# Changing a minibinder against a MafI family immunity protein

The target is a MafI family immunity protein from Gammaproteobacteria.

Target sequence: MSDSIDIKIANKKVSTLLNQCREVLCEDAIGEVVHYIEHSEPEIAFEGLLIELMQVDELPQNVDKISCIELGKHLNLDSESVLDDDFWAKFITFIQKPTGSS

Starting binder sequence: MNVENMSDEEKLKALEELEKKVKKLNKVFQRWFELFKNRVEKYIKEGKELKPKAPRHFNVMIELTEELLQ

In silico complex, binder last:
Amino acid sequence: MSDSIDIKIANKKVSTLLNQCREVLCEDAIGEVVHYIEHSEPEIAFEGLLIELMQVDELPQNVDKISCIELGKHLNLDSESVLDDDFWAKFITFIQKPTGSS
Amino acid sequence: MNVENMSDEEKLKALEELEKKVKKLNKVFQRWFELFKNRVEKYIKEGKELKPKAPRHFNVMIELTEELLQ
């Protein structure tokens, strides 16, 4: 089970998530996420994307939060992050916020 | 650069040398690079070996950073 990540499916899912988020991200953030998707590094792409969403503190309402959490788990970011050692805790707190309620 | 044979101290030195060049890149990449460098530094200072996933991502981060600097 060590290489259970289906890179093709993960790349497509991260690309879809990025496209849903383009309007709240600056061009540099979009470019960096695209760069890692293009090099077949969906783990870094997903983590970086969510880090940038947390920086702007916005999640577009069309993003399915359950699917987003499932993607992060598929990428094993709940057990081992790439960039931020505290990523999963921050991400779960962020994704579980009520959207549009404040 | 053959990053697979680097000691932990050599890995940190390589990141510190790259950090100087990364300051010329966009702020988003600088933030991601700084997070990664700090994660590696923490593991080295705590006397831990990098987790199995981290050695691959170390190689990827170095190689893609150098590509961006080209």
């Amino acid at each position: 089970m060590s290489d259970s990540i289906d890179i093709k499916i993960a790349n497509k899912k991260v690309s879809t998530l990025l496209n849903q988020c383009r309007e709240v991200l600056c061009e540099d953030a979009i470019g960096e996420v695209v760069h890692y998707i293009e090099h077949s590094e969906p783990e870094i792409a997903f983590e970086g994307l969510l880090i940038e969403l947390m920086q702007v503190d916005e999640l577009p309402q069309n993003v399915d939060k359950i699917s987003c959490i499932e993607l992060g788990k598929h990428l094993n970011l709940d057990s081992e992050s790439v960039l931020d050692d505290d990523f999963w805790a921050k991400f779960i707190t962020f994704i579980q916020k009520p959207t549009g309620s404040s | 650069m053959n990053v697979e044979n680097m000691s932990d101290e050599e890995k940190l030195k390589a990141l510190e040398e790259l950090e100087k060049k990364v300051k010329k890149l966009n702020k988003v990449f600088q933030r991601w690079f700084e997070l990664f460098k700090n994660r590696v530094e923490k593991y080295i200072k705590e006397g831990k070996e990098l987790k199995p996933k981290a050695p691959r991502h170390f190689n990827v981060m170095i190689e893609l950073t150098e590509e961006l600097l080209q």

All structures here are computed models, so read every effect on binding as a prediction rather than a measurement.

## Round 1: Arg31Met/Leu35Glu

In the binder's second helix, Arg31 forms a salt bridge with target Glu52 and touches Gln55, while Leu35 rests against target Ile51, Leu83 and Asp84. With both replaced, predicted binding is much weaker, and no reliable complex emerges. Losing an ion pair and putting a carboxylate beside hydrophobic and acidic residues could each contribute.

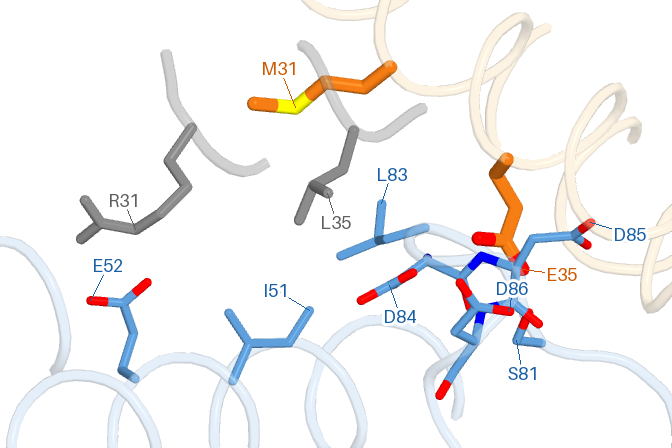
Arg31Met/Leu35Glu overlaid on the earlier pose near target Ile51, Glu52 and Leu83, with old side chains gray, new ones orange and target residues blue. Here and below, any dashes link polar atoms that lie close in one sampled model; the text counts only contacts that most of the models share.

## Round 2: Leu35Tyr/Leu64Glu

Binder Leu35 changes again, along with Leu64, which lies in the third helix against target Tyr36 and His39. The calculation strongly disfavors the pair. It cannot place the binder with confidence, perhaps because tyrosine is too bulky or glutamate too polar for a leucine's site.

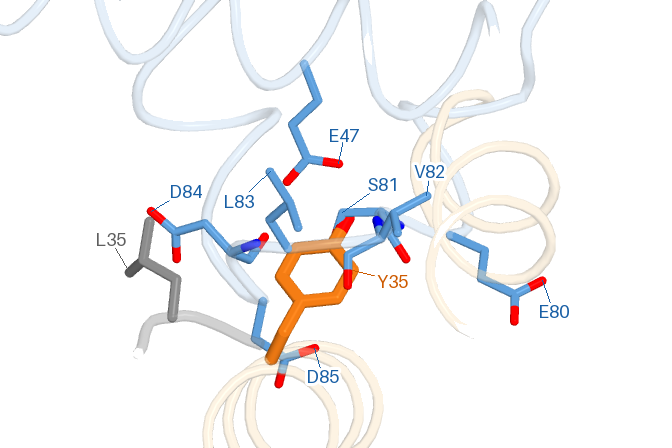
Leu35Tyr overlaid on the earlier pose, beside target Val82, Leu83 and Asp84.

## Round 3: Pro52Ser/Val60Phe

Binder Pro52, in a loop, only grazes target Glu80, and Val60 in the third helix meets target Glu41. These changes are predicted to be harmless but no improvement. Ser52 makes no lasting contact, while Phe60 adds target Tyr36 and His39. Binder Leu64 and Leu68 lose their contacts with target His39 and His35, respectively, so gains and losses may cancel.

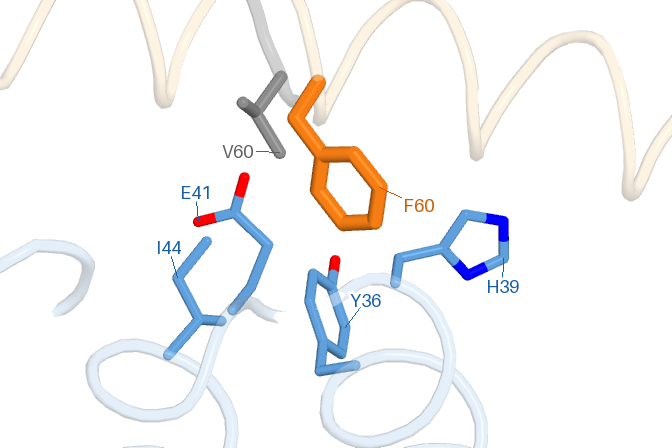
Val60Phe with target Tyr36, His39, Glu41 and Ile44.

## Round 4: Arg39Gln

Binder Arg39, in the second helix, hydrogen-bonds to the backbone of target Ser81 and forms a salt bridge with Asp85. Predicted affinity falls sharply with glutamine, and the binder's placement becomes uncertain. This acidic target loop probably needs a long, positively charged partner, and glutamine is shorter and neutral.

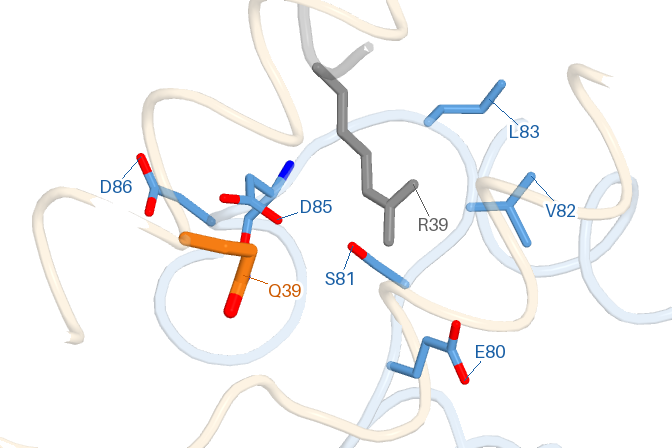
Arg39Gln overlaid on the earlier pose, near target Ser81 and Asp85.

## Round 5: Lys51Tyr/Arg56Thr

The binder's loop residue Lys51 lies against target Glu80, and Arg56 in the third helix bridges target Glu41 and Glu43. The variant is predicted to bind far more weakly. No dependable pose remains, plausibly because two positive charges have left an acidic surface, though their shares cannot be separated.

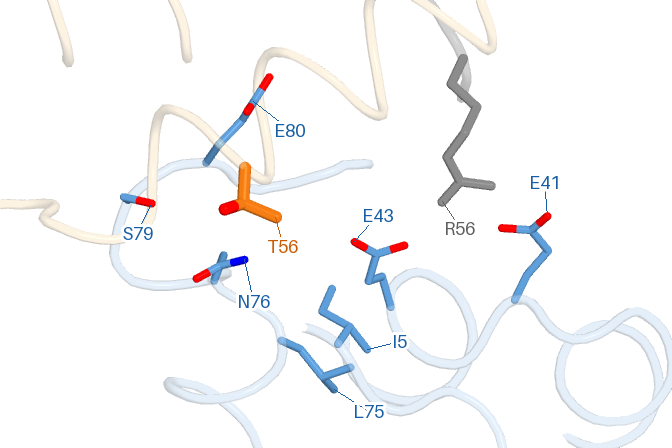
Arg56Thr overlaid on the earlier pose, near target Glu41 and Glu43.

## Round 6: Ala54Val

Binder Ala54, early in the third helix, hydrogen-bonds through its backbone to target Glu80. Predicted binding hardly moves, so the starting design stays. Val54 only brushes Glu80, and binder Tyr43 loses target Asp85. New contacts may compensate, including a salt bridge from binder Arg39 to Glu80 and packing between binder Phe36 and target Leu83.

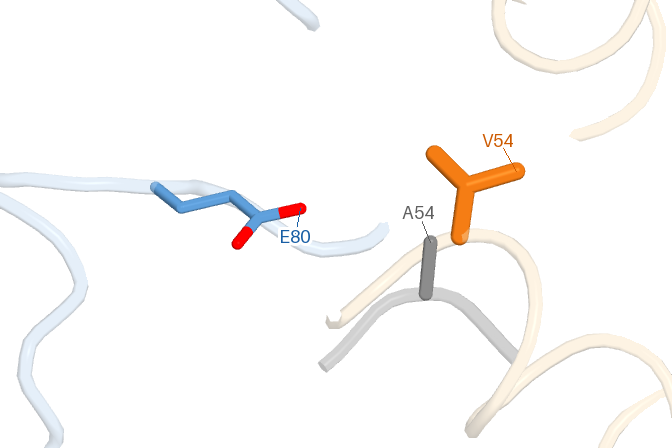
Ala54Val beside target Glu80.

## Round 7: Asn26Ala/Arg31Phe

Binder Asn26, in the loop before the second helix, touches target Asp28 and hydrogen-bonds to Glu32; Arg31 pairs with target Glu52. The combination is predicted to be very harmful, leaving no trustworthy binding geometry. Neither new side chain can donate a hydrogen bond, which may leave both glutamates without these partners.

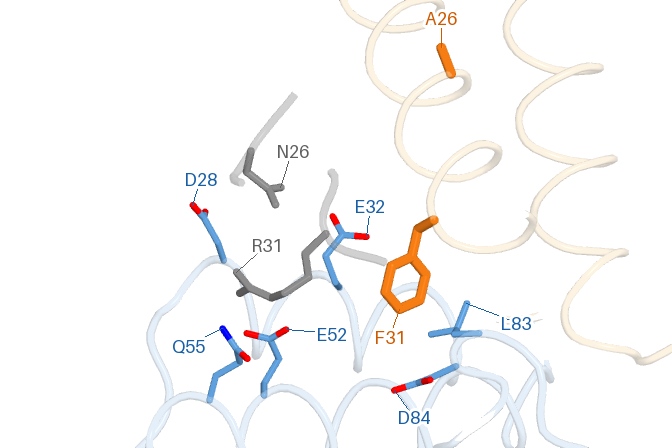
Asn26Ala/Arg31Phe overlaid on the earlier pose, near target Asp28, Glu32, Glu52 and Gln55.

## Round 8: Asn26His

This time binder Asn26, the partner of target Asp28 and Glu32, changes alone. Predicted affinity is essentially unchanged, and the change is not kept. His26 preserves both interactions and also leans against Glu32, suggesting that another hydrogen-bond donor can do the same job.

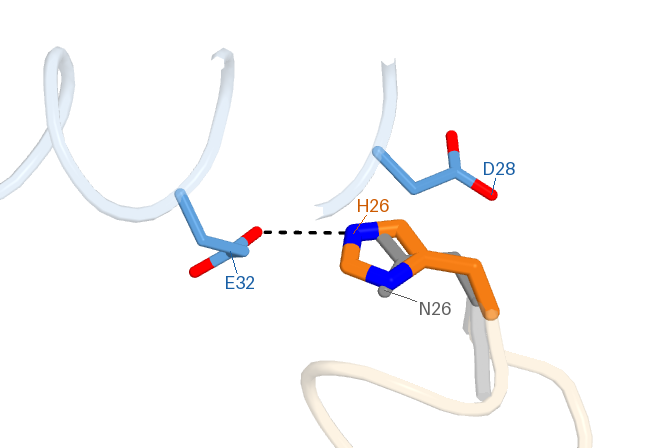
Asn26His with target Asp28 and Glu32.

## Round 9: Arg31Gln/Leu35Phe

Binder Arg31 holds target Glu52, and Leu35 sits against target Ile51 and Leu83. Replacing them makes predicted binding much weaker, with no well-defined complex. Glutamine keeps polarity and phenylalanine keeps hydrophobicity, so the charge at one site, the shape at the other, or both appear to matter.

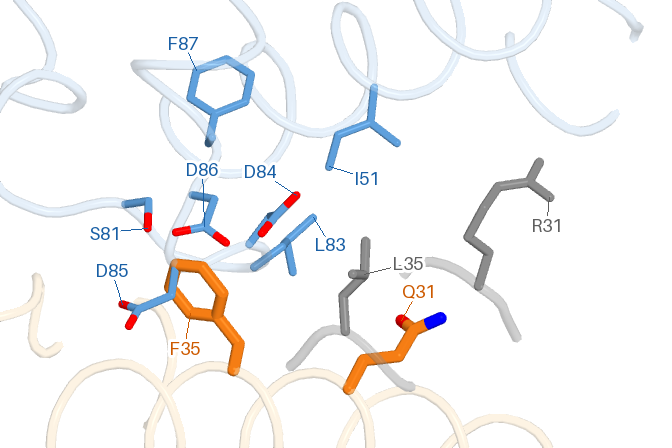
Arg31Gln/Leu35Phe overlaid on the earlier pose, near target Ile51, Leu83 and Asp84.

## Round 10: Asn26Ser

Binder Asn26, beside target Asp28 and Glu32, now becomes serine. The calculation favors this change, and the variant becomes the current lead. Ser26 keeps the Asp28 contact and the Glu32 hydrogen bond, while binder His57 loses touch with target Ile44. The contacts do not explain the gain, though a compact hydroxyl may fit this loop more comfortably.

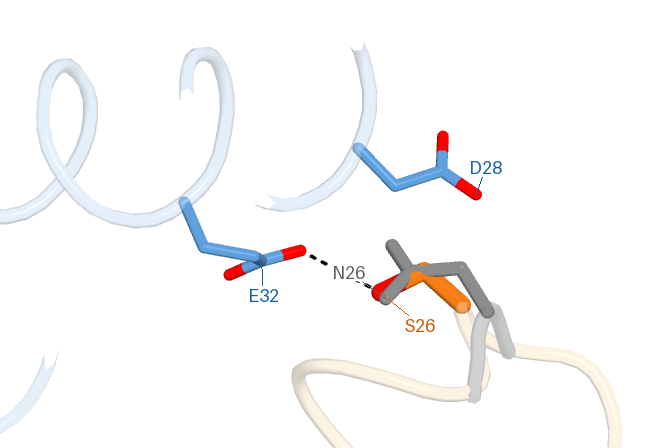
Asn26Ser with target Asp28 and Glu32.

## Round 11: Arg39Lys

In the current lead, binder Arg39 still engages the backbone of target Ser81 and the charge of Asp85. Lysine is predicted to be neutral in effect and is not adopted. It keeps the Ser81 hydrogen bond and touches Asp85 without a salt bridge. Set beside the glutamine result, this suggests that reach and positive charge matter more than that particular ion pair.

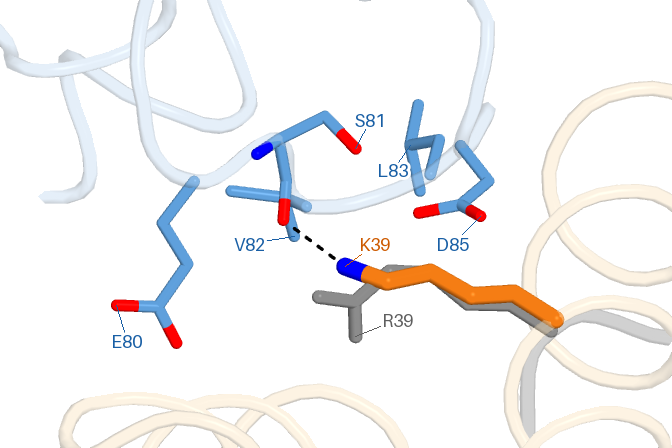
Arg39Lys beside the target loop containing Ser81 and Asp85.

## Round 12: Arg31His/Phe36Ile

Both positions lie in the binder's second helix, where Arg31 pairs with target Glu52 and Phe36 contacts target Leu83. Predicted affinity falls. His31 hydrogen-bonds to target Gln55 but loses the salt bridge, and Ile36 scarcely reaches target Val82 and Leu83. Either shorter side chain could be responsible.

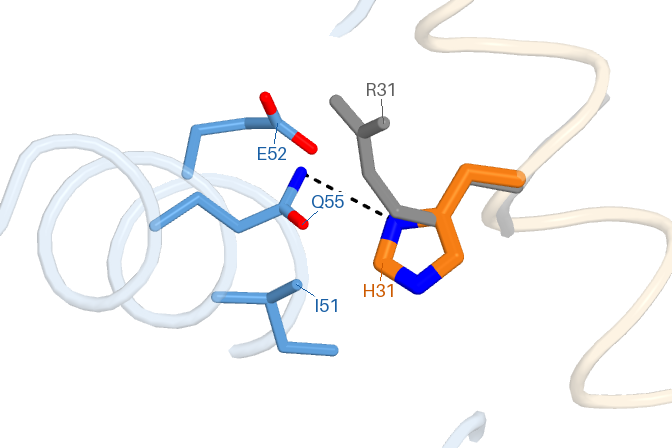
Arg31His with target Ile51, Glu52 and Gln55.

## Round 13: Arg39Lys/Tyr43Glu

Binder Arg39 and Tyr43, a helical turn apart, both contact target Asp85, the tyrosine through a hydrogen bond. This variant is predicted to bind much more tightly and becomes the current lead. Lys39 lies against target Val82 and Asp85, and binder Met61 picks up target Ile44. Since lysine alone made no difference, the comparison points to binder Glu43, at least alongside Lys39. Yet that glutamate sits near the like charge of Asp85, and the contacts offer no convincing explanation.

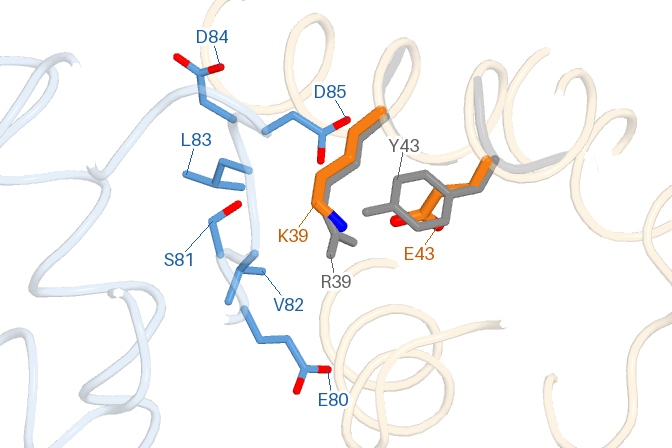
Arg39Lys/Tyr43Glu near target Val82 and Asp85.

## Round 14: Phe29Leu/Glu43Tyr

In the binder's second helix, Phe29 rests against target Glu32, and Glu43 faces target Asp85. Predicted binding is stronger again, making this the current lead. Leu29 keeps the Glu32 contact, and the restored Tyr43 regains its hydrogen bond to Asp85. Binder Lys39 now hydrogen-bonds to the backbone of target Val82, while binder Leu64 and Glu67 reach target His35.

This sequence differs from the round 11 variant only by Leu29, which implicates the leucine. It may let the helix settle better, although its own contact does not show why.

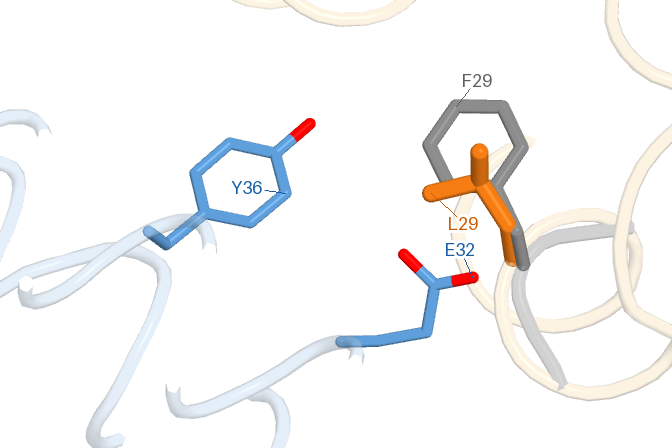
Phe29Leu with target Glu32 and Tyr36.

## Round 15: Arg31Met/His57Phe

Binder Arg31 bridges to target Glu52, while His57 in the third helix hydrogen-bonds to target Glu43 and touches Val82. The calculation disfavors the pair. Met31 lies against target Ile51 and Gln55, and Phe57 against target Glu41, Glu43 and Val82, but both polar links are gone. Hydrogen bonds from binder Phe36, Lys51 and Ala54 to the target loop also disappear. The extra packing apparently cannot replace them.

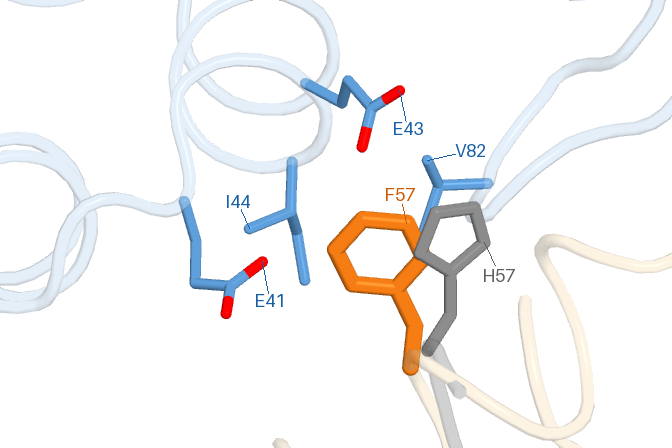
His57Phe with target Glu41, Glu43, Ile44 and Val82.

## Round 16: Leu35Trp/Lys39Tyr

Binder Leu35 fits against target Ile51, Leu83 and Asp84, and Lys39 hydrogen-bonds to the backbone of target Ser81 and Val82. Predicted affinity falls steeply, and the model finds no secure arrangement. Two large rings may crowd this loop, which also loses a positively charged partner.

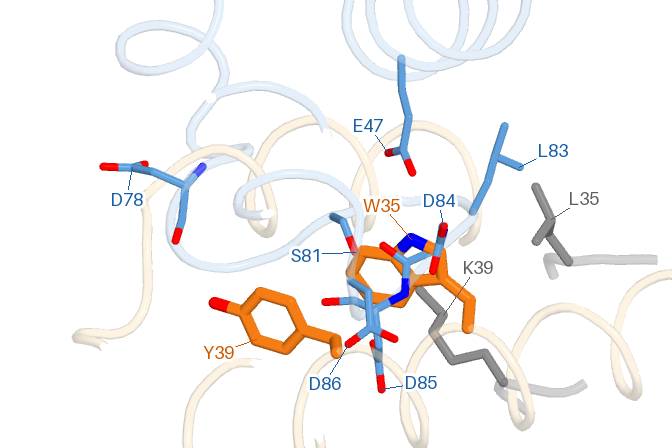
Leu35Trp/Lys39Tyr overlaid on the earlier pose, near target Ser81, Leu83, Asp84 and Asp85.

## Round 17: Met61Phe/Leu64Met

In the binder's third helix, Met61 touches target Leu83, and Leu64 meets target His35, Tyr36 and His39. These changes are predicted to be very harmful. The new residues keep those partners, but binder Ser26 loses its hydrogen bond to target Glu32, and binder Leu35 and Phe36 lose their links to Leu83. Altered packing may shift the second helix, though neither change is tested alone.

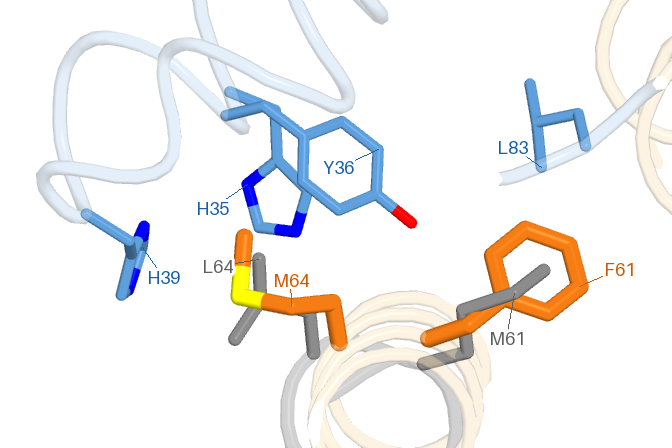
Met61Phe/Leu64Met with target His35, Tyr36, His39 and Leu83.

## Round 18: Arg31His/Lys39Arg

Binder Arg31 pairs with target Glu52, while Lys39 contacts target Ser81, Val82 and Asp85. The variant is predicted to bind far more weakly. Arg39 keeps those contacts and adds a salt bridge to Asp85, but His31 makes only marginal contact with target Ile51, Glu52 and Gln55. Because arginine and lysine were interchangeable in round 11, losing Arg31 is the likelier cause, though this pair cannot prove it.

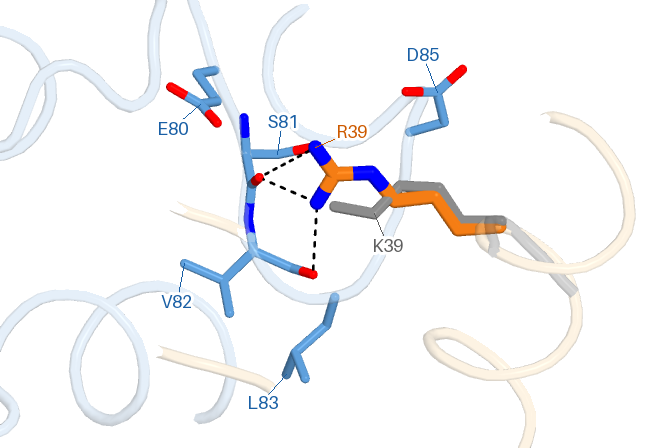
Lys39Arg beside target Ser81, Val82 and Asp85.

## What this target wants from a binder

The best design comes from round 14 and carries Asn26Ser/Phe29Leu/Arg39Lys. Its interface is modeled with confidence, and its predicted binding is much stronger than the starting design's.

Final binder sequence: MNVENMSDEEKLKALEELEKKVKKLSKVLQRWFELFKNKVEKYIKEGKELKPKAPRHFNVMIELTEELLQ

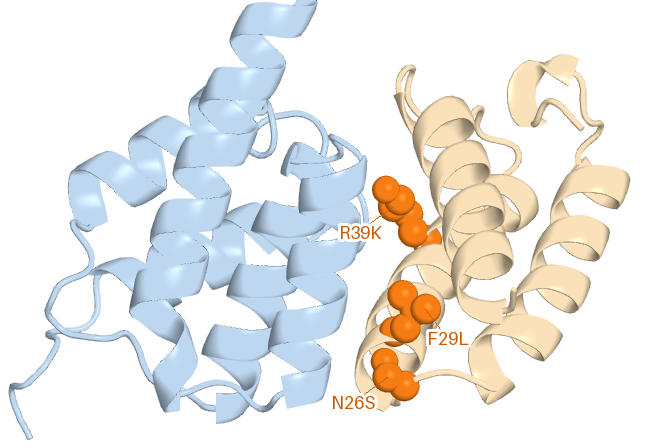
The whole final complex, with the target pale blue, the binder pale orange and side chains that differ from the start as orange spheres.

The predictions favor a hydrophobic center surrounded by positive charges and hydrogen-bond donors. Binder Trp32, never changed here, contacts target Val33, Tyr36, Gly48 and Leu83 and hydrogen-bonds to Glu52. Binder Val28, Leu29, Leu35, Met61 and Leu64 supply further packing, and the Phe36 backbone hydrogen-bonds to that of target Leu83.

Around this center, the models favor a small donor such as serine at binder position 26 for target Glu32, arginine at 31 for Glu52, and lysine or arginine at 39 for the loop from Ser81 to Asp85. Binder Lys53, Arg56 and His57 serve the acidic patch at target Glu41, Glu43 and Glu80. Binder position 43 is less prescriptive, since both tyrosine and glutamate appear in favored designs.

The calculations argue against removing the charge at binder position 39 and, with less certainty because the changes came in pairs, against replacing Arg31, putting aromatic or acidic residues at 35, stripping the charges at 51 and 56, or repacking 61 and 64. They favor modest changes that preserve the polar links over bulkier side chains that merely add contact.